# Mutating a minibinder against a Methylobacterium DUF904 protein

The target was a DUF904 domain-containing protein from Methylobacterium.

Target sequence: MPDPSAALLELANEIVDLRLQLAEVQDQCVEMAVDSGELQAELLALRAELATVRRERDGFRERLRRFSADRVAA

Starting minibinder sequence: SAAKKIIEKLEKLEERADKLLKRAKKLKKKIDEVAEKFAELGEDEEAKETKDGSAFVAMLIKGIEEQKEDIEEALEVAEALKIIEEAIEAAS

Structure prediction before any mutation:
């Protein structure tokens, strides 16, 4: 049978180790929440920039359409 | 050329979306690992909350993938316009 005093010390060390593990995981959760918000912000920024570039492209397409129509009419 | 400038802008957006997708997938993997660690520690409520965070990032991943599809479609249109632009210039 193991020495009761040694068994209590091992349990105490395990409790401390589990508490340290929990603290580390909780710190990771904070970092992950910040990272998630940054990802969302960048996705929204990409959507806005694509909308702007689409408008520029559509304006260019209309200029080409008018150019072609003017040549046919002439 | 206007078509070339538009294509360059779209290519840069695609590169940003690719980098963002890689970041999001790495983050989701980390979140899933953390959820498993909470479950192993007997912290079932925190594990569940962390899994909710993983679902949120999965939604962001889907949004980024849809954005990439939209950029690729926009590039196809821009490339077609470049061909038309070049044909007009060759005829002038």
């Amino acid at each position: 049978m193991p020495d009761p005093s040694a068994a209590l010390l091992e349990l105490a060390n395990e409790i401390v180790d589990l508490r340290l593990q929990l603290a580390e995981v909780q710190d990771q959760c904070v970092e992950m929440a910040v990272d998630s918000g940054e990802l969302q912000a960048e996705l929204l920024a990409l959507r806005a920039e694509l909308a702007t570039v689409r408008r520029e492209r559509d304006g260019f397409r209309e200029r080409l359409r008018r150019f072609s129509a003017d040549r046919v009419a002439a | 050329s206007a078509a070339k400038k538009i294509i360059e802008k779209l290519e840069k957006l695609e590169e940003r979306a690719d980098k963002l997708l890689k970041r999001a997938k790495k983050l989701k993997k980390k979140i899933d690992e953390v959820a498993e660690k909470f479950a192993e520690l007997g912290e079932d409520e925190e594990a569940k909350e962390t899994k909710d965070g993983s679902a949120f990032v999965a939604m962001l991943i889907k949004g980024i993938e849809e954005q990439k599809e939209d950029i690729e479609e926009a590039l196809e249109v821009a490339e077609a316009l470049k061909i038309i632009e070049e044909a007009i210039e060759a005829a002038s």

All structures and outcomes came from comparing computational predictions, and none was measured.

## Leu20Phe + Phe38Met

One would expect the Leu20Phe + Phe38Met variant to bind more weakly than the template, meaning the best design so far, here the starting sequence. In the binder's first helix, Leu20 had rested against target Leu39, Glu42 and Leu43, and Phe38 against target Leu22, Val25, Gln26 and Cys29. The variant settled into a different pose, with Phe20 on target Met32, Asp35, Ser36 and Leu39, and Met38 on target Leu18, Arg19 and Leu22. One or both new shapes probably fitted the original site poorly, and neither was kept.

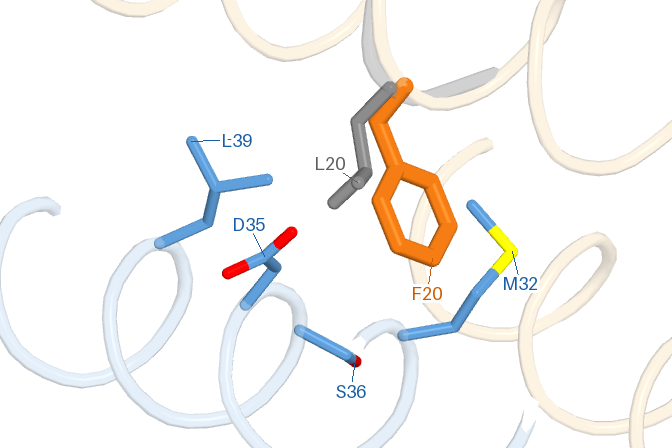
Leu20Phe with the old binder laid onto the new pose, showing the old side chain in gray, the new in orange, and target Met32, Asp35, Ser36 and Leu39 in blue. In every panel, a dashed line is a polar contact in that particular model; only those that persist from model to model count as bonds in the text.

## Arg23Ser + Val77Ala

For Arg23Ser + Val77Ala, predicted affinity was similar to the template's. Binder Arg23 had leaned on target Leu39, which the short serine hardly reached. In the binder's second helix, Ala77 still met target Arg57, as valine had. Both positions apparently tolerated trimming, but the template stayed as it was.

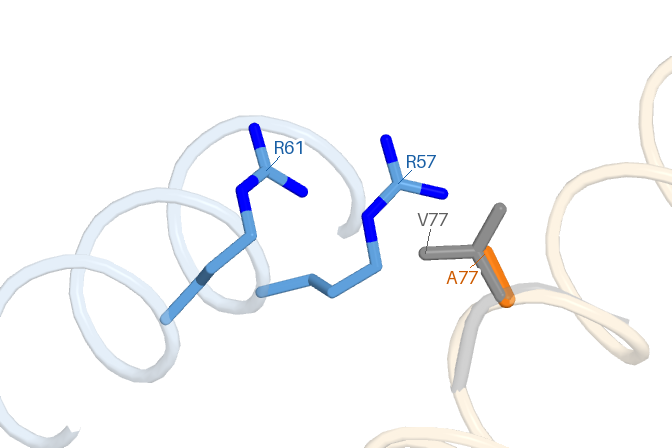
Val77Ala beside target Arg57 and Arg61.

## Ala24Thr + Leu81Lys

According to the prediction, the Ala24Thr + Leu81Lys variant bound far worse than the template. It could not be placed reliably on the target and was dropped. Binder Leu81 had lain against target Arg57, Phe60 and Arg61, so lysine may have brought an unwelcome positive charge near two arginines. Alternatively, the branched threonine may have lacked room where binder Ala24 had only grazed target Leu39.

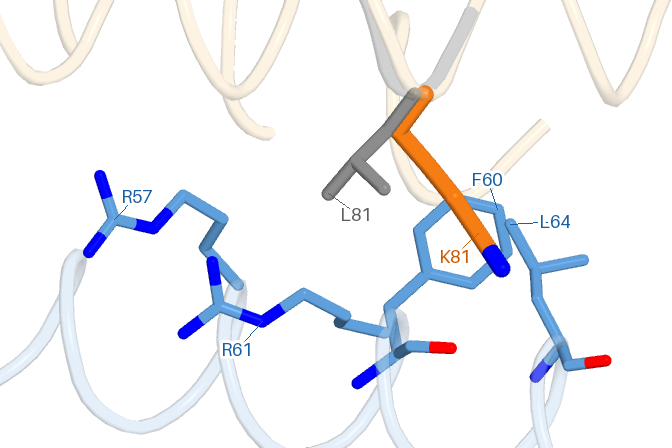
Leu81Lys laid onto the template's pose, with target Arg57, Phe60, Arg61 and Leu64.

## Lys30Arg + Val77Glu

Grafting Lys30Arg + Val77Glu onto the template left its predicted grip about the same. Binder Lys30 had only brushed target Met32, whereas arginine packed against it and formed a salt bridge with target Asp35. Binder Glu77 kept the contact with target Arg57 and paired with target Arg61. Exposed salt bridges often yield little because the charges already interact well with water, which may have applied here. Neither mutation was retained.

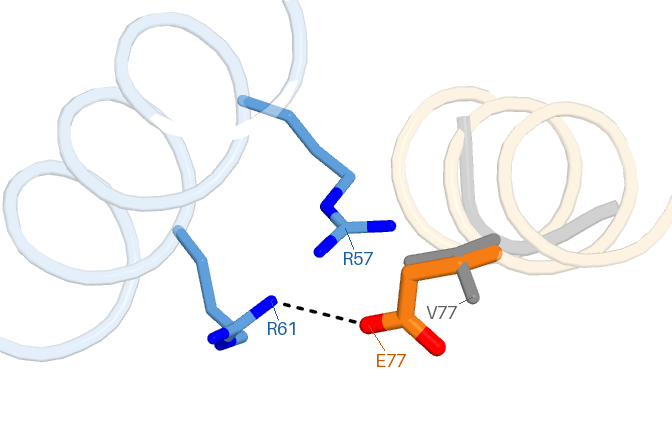
Val77Glu next to target Arg57 and Arg61.

## Ile6Met + Ala24Ile

Ile6Met + Ala24Ile seemed to diminish modelled affinity sharply. No dependable pose emerged, and the pair was discarded. Binder Ile6 had sat against target Arg57 and Phe60, where a flexible methionine might fit less snugly. However, both threonine and isoleucine at binder position 24 had now accompanied a large loss. That suggested a need for a small residue there, although neither was tested alone.

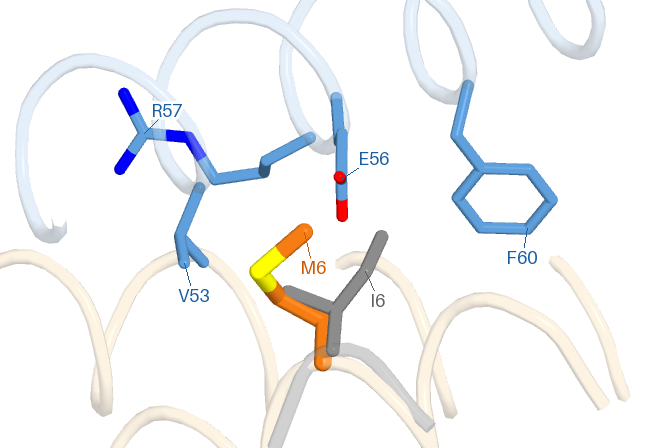
Ile6Met superimposed on the template's pose, with target Val53, Glu56, Arg57 and Phe60.

## Leu20Met + Ala78Val

Scoring Leu20Met + Ala78Val suggested poorer predicted binding. The pose changed, moving binder residue 20 from target Leu39, Glu42 and Leu43 to Asp35, Ser36 and Leu39. Binder residue 78 traded a faint contact with target Arg57 for one with Leu50. Both replacements of Leu20 had coincided with a displaced binder, so leucine may help align the helices, though the partner mutations could also have been responsible. The template was unchanged.

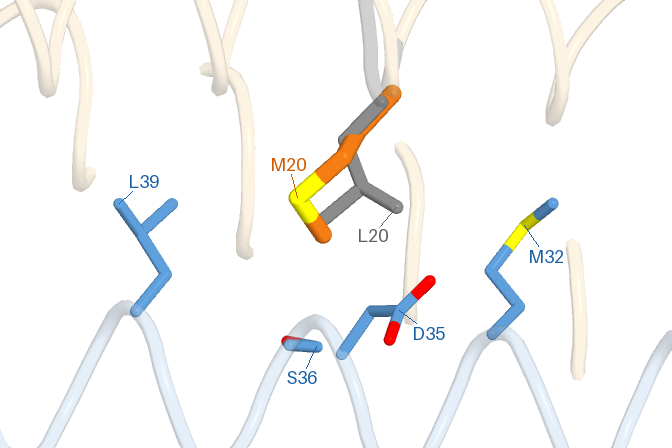
Leu20Met with the old binder laid onto the new pose, near target Met32, Asp35, Ser36 and Leu39.

## Ile31Phe + Gln67Thr

The Ile31Phe + Gln67Thr variant was expected to bind more tightly than the template. Binder residue 31 still touched target Met32, now with an aromatic ring, often a good partner for methionine. Binder Gln67 had hydrogen-bonded to the backbone of target Leu46; threonine stayed against that leucine and bonded to target Arg47 instead. Elsewhere, binder Arg23 gained a salt bridge with target Glu42, and binder Glu43 reached target Leu22. Either mutation could have supplied the benefit, and both entered the template.

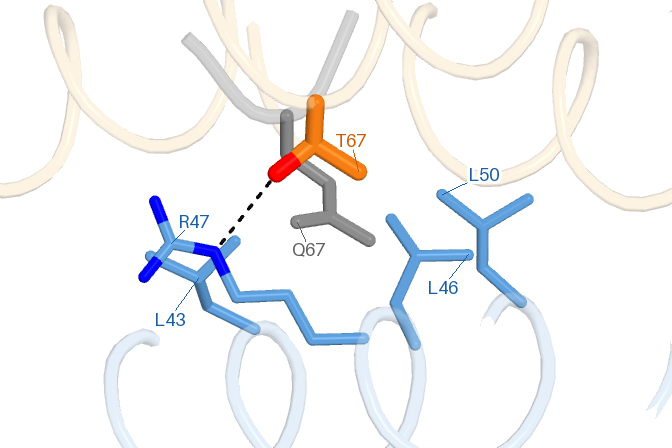
Gln67Thr among target Leu43, Leu46, Arg47 and Leu50.

## Lys9Arg + Val34Leu

With Lys9Arg + Val34Leu, computed affinity was lower than that of the new template. Binder Arg9 preserved lysine's contacts with target Val53 and Glu56 and added a salt bridge to Glu49. Binder Val34 had touched target Gln28 and Met32, while leucine met Val25, Cys29 and Met32. These contacts did not explain the loss, although the larger leucine might have crowded the interface. The pair was set aside.

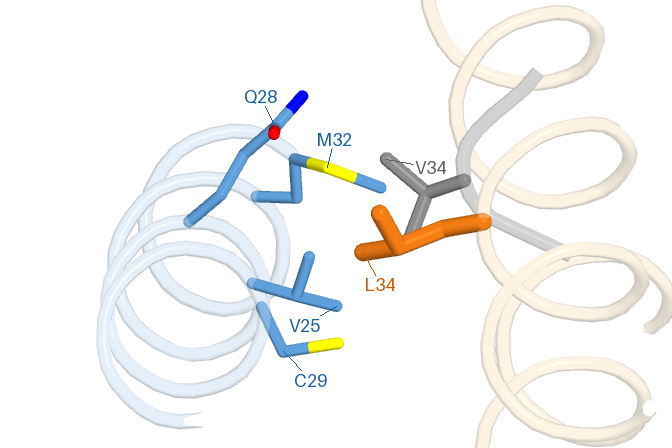
Val34Leu facing target Val25, Gln28, Cys29 and Met32.

## Phe38Leu + Leu60Phe

The prediction had Phe38Leu + Leu60Phe binding worse than the template. Binder Phe38 had spanned target Leu22, Val25, Gln26 and Cys29, but leucine reached only Val25. Binder Phe60 remained on target Leu39 and Gln40, while nearby binder Phe56 lost its hold on target Ser36 and Gln40. Reduced packing at either site plausibly outweighed a new salt bridge from binder Lys30 to target Glu31. Neither mutation went forward.

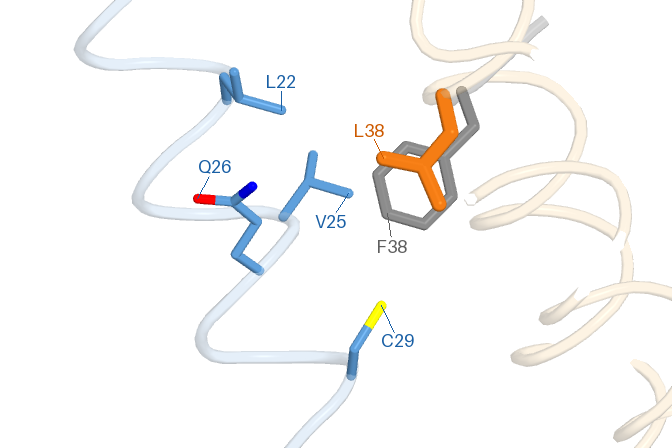
Phe38Leu with target Leu22, Val25, Gln26 and Cys29.

## Glu66Gln + Leu81Phe

Adding Glu66Gln + Leu81Phe to the template loosened its modelled grip. Binder Glu66 had skimmed target Arg47, and glutamine made no lasting contact. At binder position 81, phenylalanine kept target Phe60 and Arg61 but exchanged Arg57 for Leu64. Binder Ala3 and Glu85 both lost target Phe60, although other contacts formed nearby. The ring may have disturbed this cluster, or removing the negative charge may have mattered. The variant was rejected.

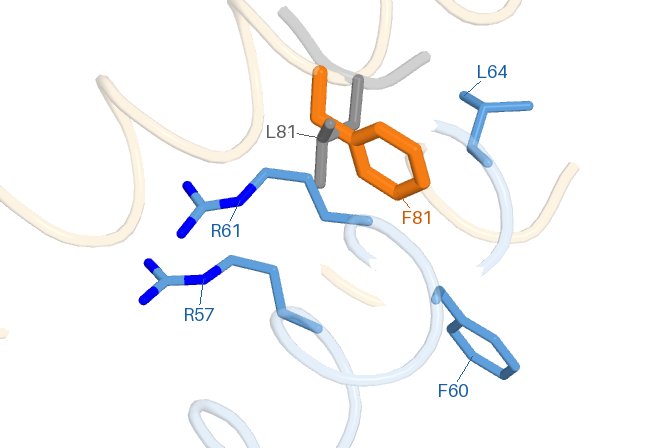
Leu81Phe alongside target Arg57, Phe60, Arg61 and Leu64.

## Leu41Phe + Leu60Glu

Leu41Phe + Leu60Glu appeared to leave predicted affinity intact. Binder Phe41 covered target Gln21 and Leu22, as leucine had. Binder Glu60 maintained the packing on target Leu39 and Gln40 and added a hydrogen bond to the latter's backbone. Glutamate's methylene groups may have partly stood in for leucine, with the bond offsetting the cost of a charge at the interface. The template kept both leucines.

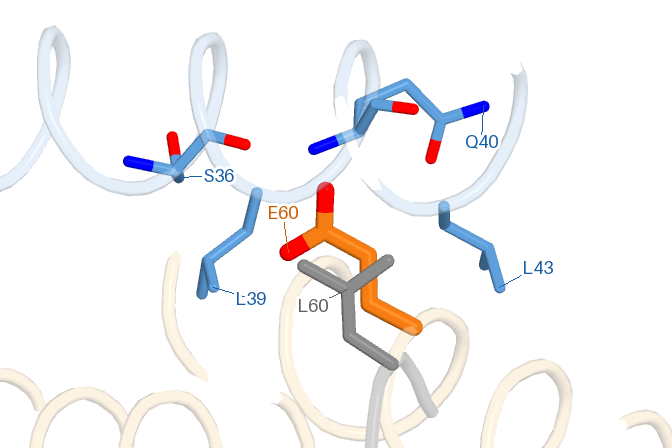
Leu60Glu near target Ser36, Leu39, Gln40 and Leu43.

## Ala17Phe + Phe31Ile

Evaluating Ala17Phe + Phe31Ile pointed to poorer computed binding. Binder Ala17 had scarcely reached target Leu46, whereas phenylalanine pressed against both Leu43 and Leu46. Yet binder Leu13 and Thr67 lost target Leu46, and binder Leu60 lost target Leu39, as though the ring had displaced its neighbors. Binder Ile31 still met target Met32, but this reversion may also have surrendered part of the earlier gain. Both mutations were dropped.

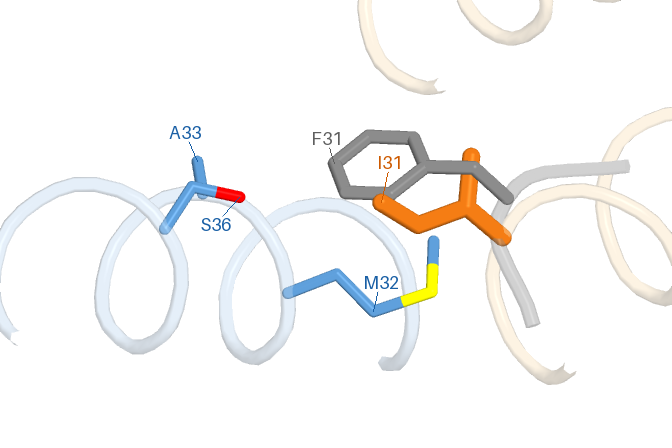
Phe31Ile beside target Met32, Ala33 and Ser36.

## Lys37Gln + Glu46Asp

One would expect Lys37Gln + Glu46Asp to leave binding about as tight as the template's. Binder Gln37 lay against target Val25, as lysine had. Binder Glu46 had hydrogen-bonded to target Gln26, which the shorter aspartate only just touched. That bond was probably worth little, and the template stayed the same.

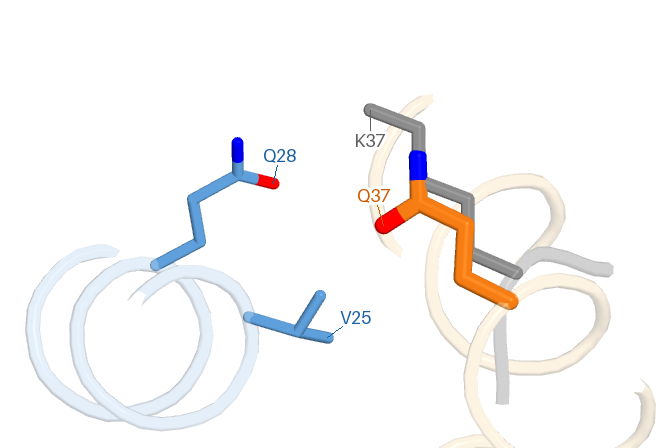
Lys37Gln with target Val25 and Gln28.

## Val34Ala + Glu43Gln

For Val34Ala + Glu43Gln, predicted affinity was higher than the template's. Binder Val34 had packed against target Gln28 and Met32, while alanine only brushed Val25, Cys29 and Met32. In the binder's loop, Gln43 stayed on target Leu22 without glutamate's charge. Binder Lys37 gained packing and a hydrogen bond with target Gln21, and binder Glu73 formed a salt bridge with target Arg54.

Less bulk at position 34 may have let the helices settle together, consistent with the loss seen alongside leucine there. A neutral residue might equally have suited target Leu22 better. Both mutations joined the template.

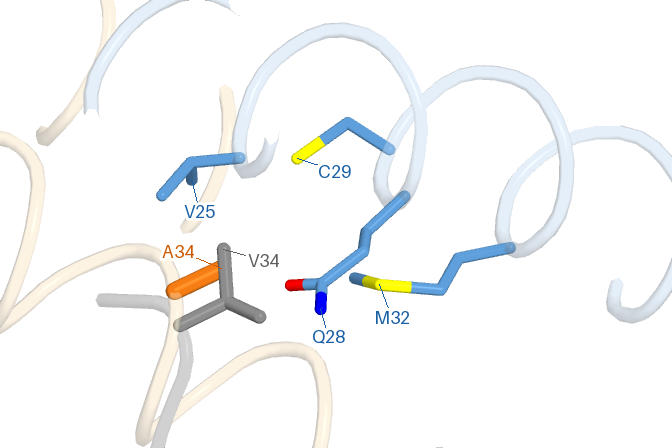
Val34Ala opposite target Val25, Gln28, Cys29 and Met32.

## Ala2Pro + Lys30Arg

Grafting Ala2Pro + Lys30Arg onto this template left its expected grip essentially unchanged. Binder Pro2 kept alanine's contact with target Phe60, and proline is often tolerated at the start of a helix. Binder Arg30 remained on target Met32 and added salt bridges to Glu31 and Asp35. Once again, extra charge pairs here came with no evident benefit, and the mutations were not adopted.

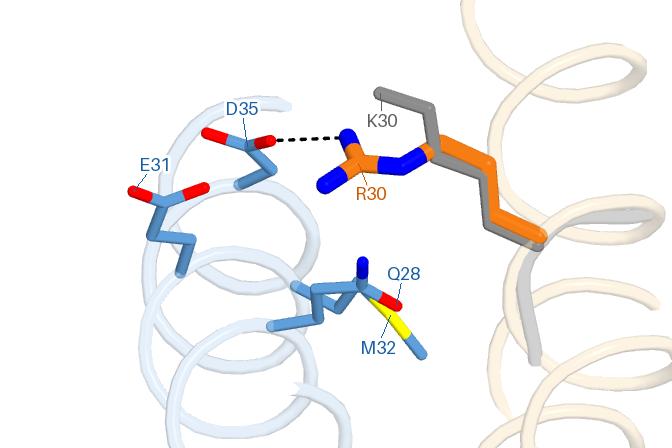
Lys30Arg among target Gln28, Glu31, Met32 and Asp35.

## Lys48Gln + Asp70Asn

Scoring Lys48Gln + Asp70Asn suggested little change in predicted binding. Binder residue 48 had no consistent target contact in either form, and residue 70 stayed at the fringe of target Leu50 and Arg54. The salt bridge from binder Glu73 to target Arg54 disappeared, implying that it was dispensable. The template was retained.

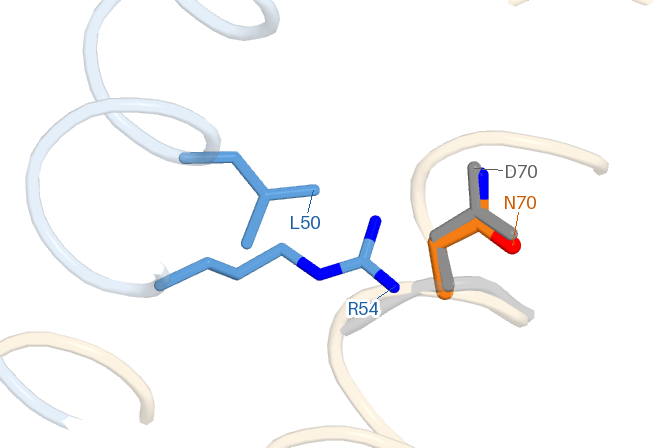
Asp70Asn near target Leu50 and Arg54.

## The resulting design

The best design carried Ile31Phe + Val34Ala + Glu43Gln + Gln67Thr. It was predicted to bind far better than the starting sequence, with a confidently modelled interface.

Final sequence: SAAKKIIEKLEKLEERADKLLKRAKKLKKKFDEAAEKFAELGQDEEAKETKDGSAFVAMLIKGIEETKEDIEEALEVAEALKIIEEAIEAAS

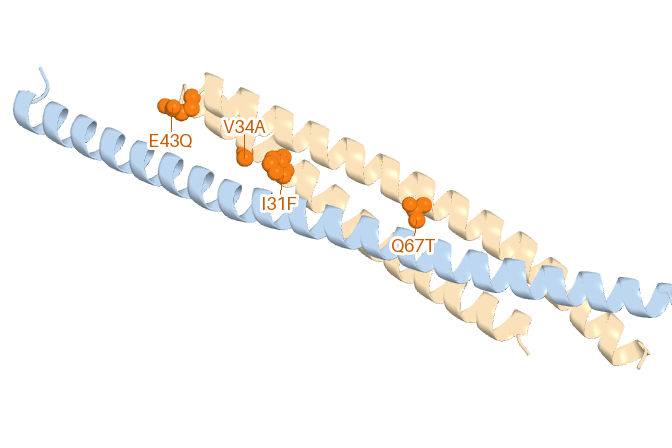
The whole final complex, with the target in pale blue, the binder in pale orange and the side chains that differ from the start as orange spheres.

## What the predictions favored

The predictions favored a long, mostly hydrophobic face formed by two binder helices. At one end, binder Ile6 and Leu81 lay against target Arg57 and Phe60. In the middle, binder Leu13, Leu20, Leu27, Ile64 and Ile71 covered target Leu39, Leu43, Leu46 and Leu50. Toward the other end, aromatic binder Phe31 met target Met32, and binder Phe38 spanned the patch from target Leu22 to Cys29.

Because mutations came in pairs, individual preferences remained inferences. Gains accompanied an aromatic ring at binder position 31 with a short hydrogen-bonding residue at 67, and a small residue at 34 with a neutral amide at 43. Binder positions 60 and 77 accepted glutamate, but extra salt bridges from 30 or 77 brought no clear advantage.

The predictions argued against enlarging binder residues 17, 24 or 34, replacing Leu20 or Leu81, shrinking Phe38, or putting a ring at 60. They favored side chains that fitted their own sites while preserving the pose and their neighbors' packing.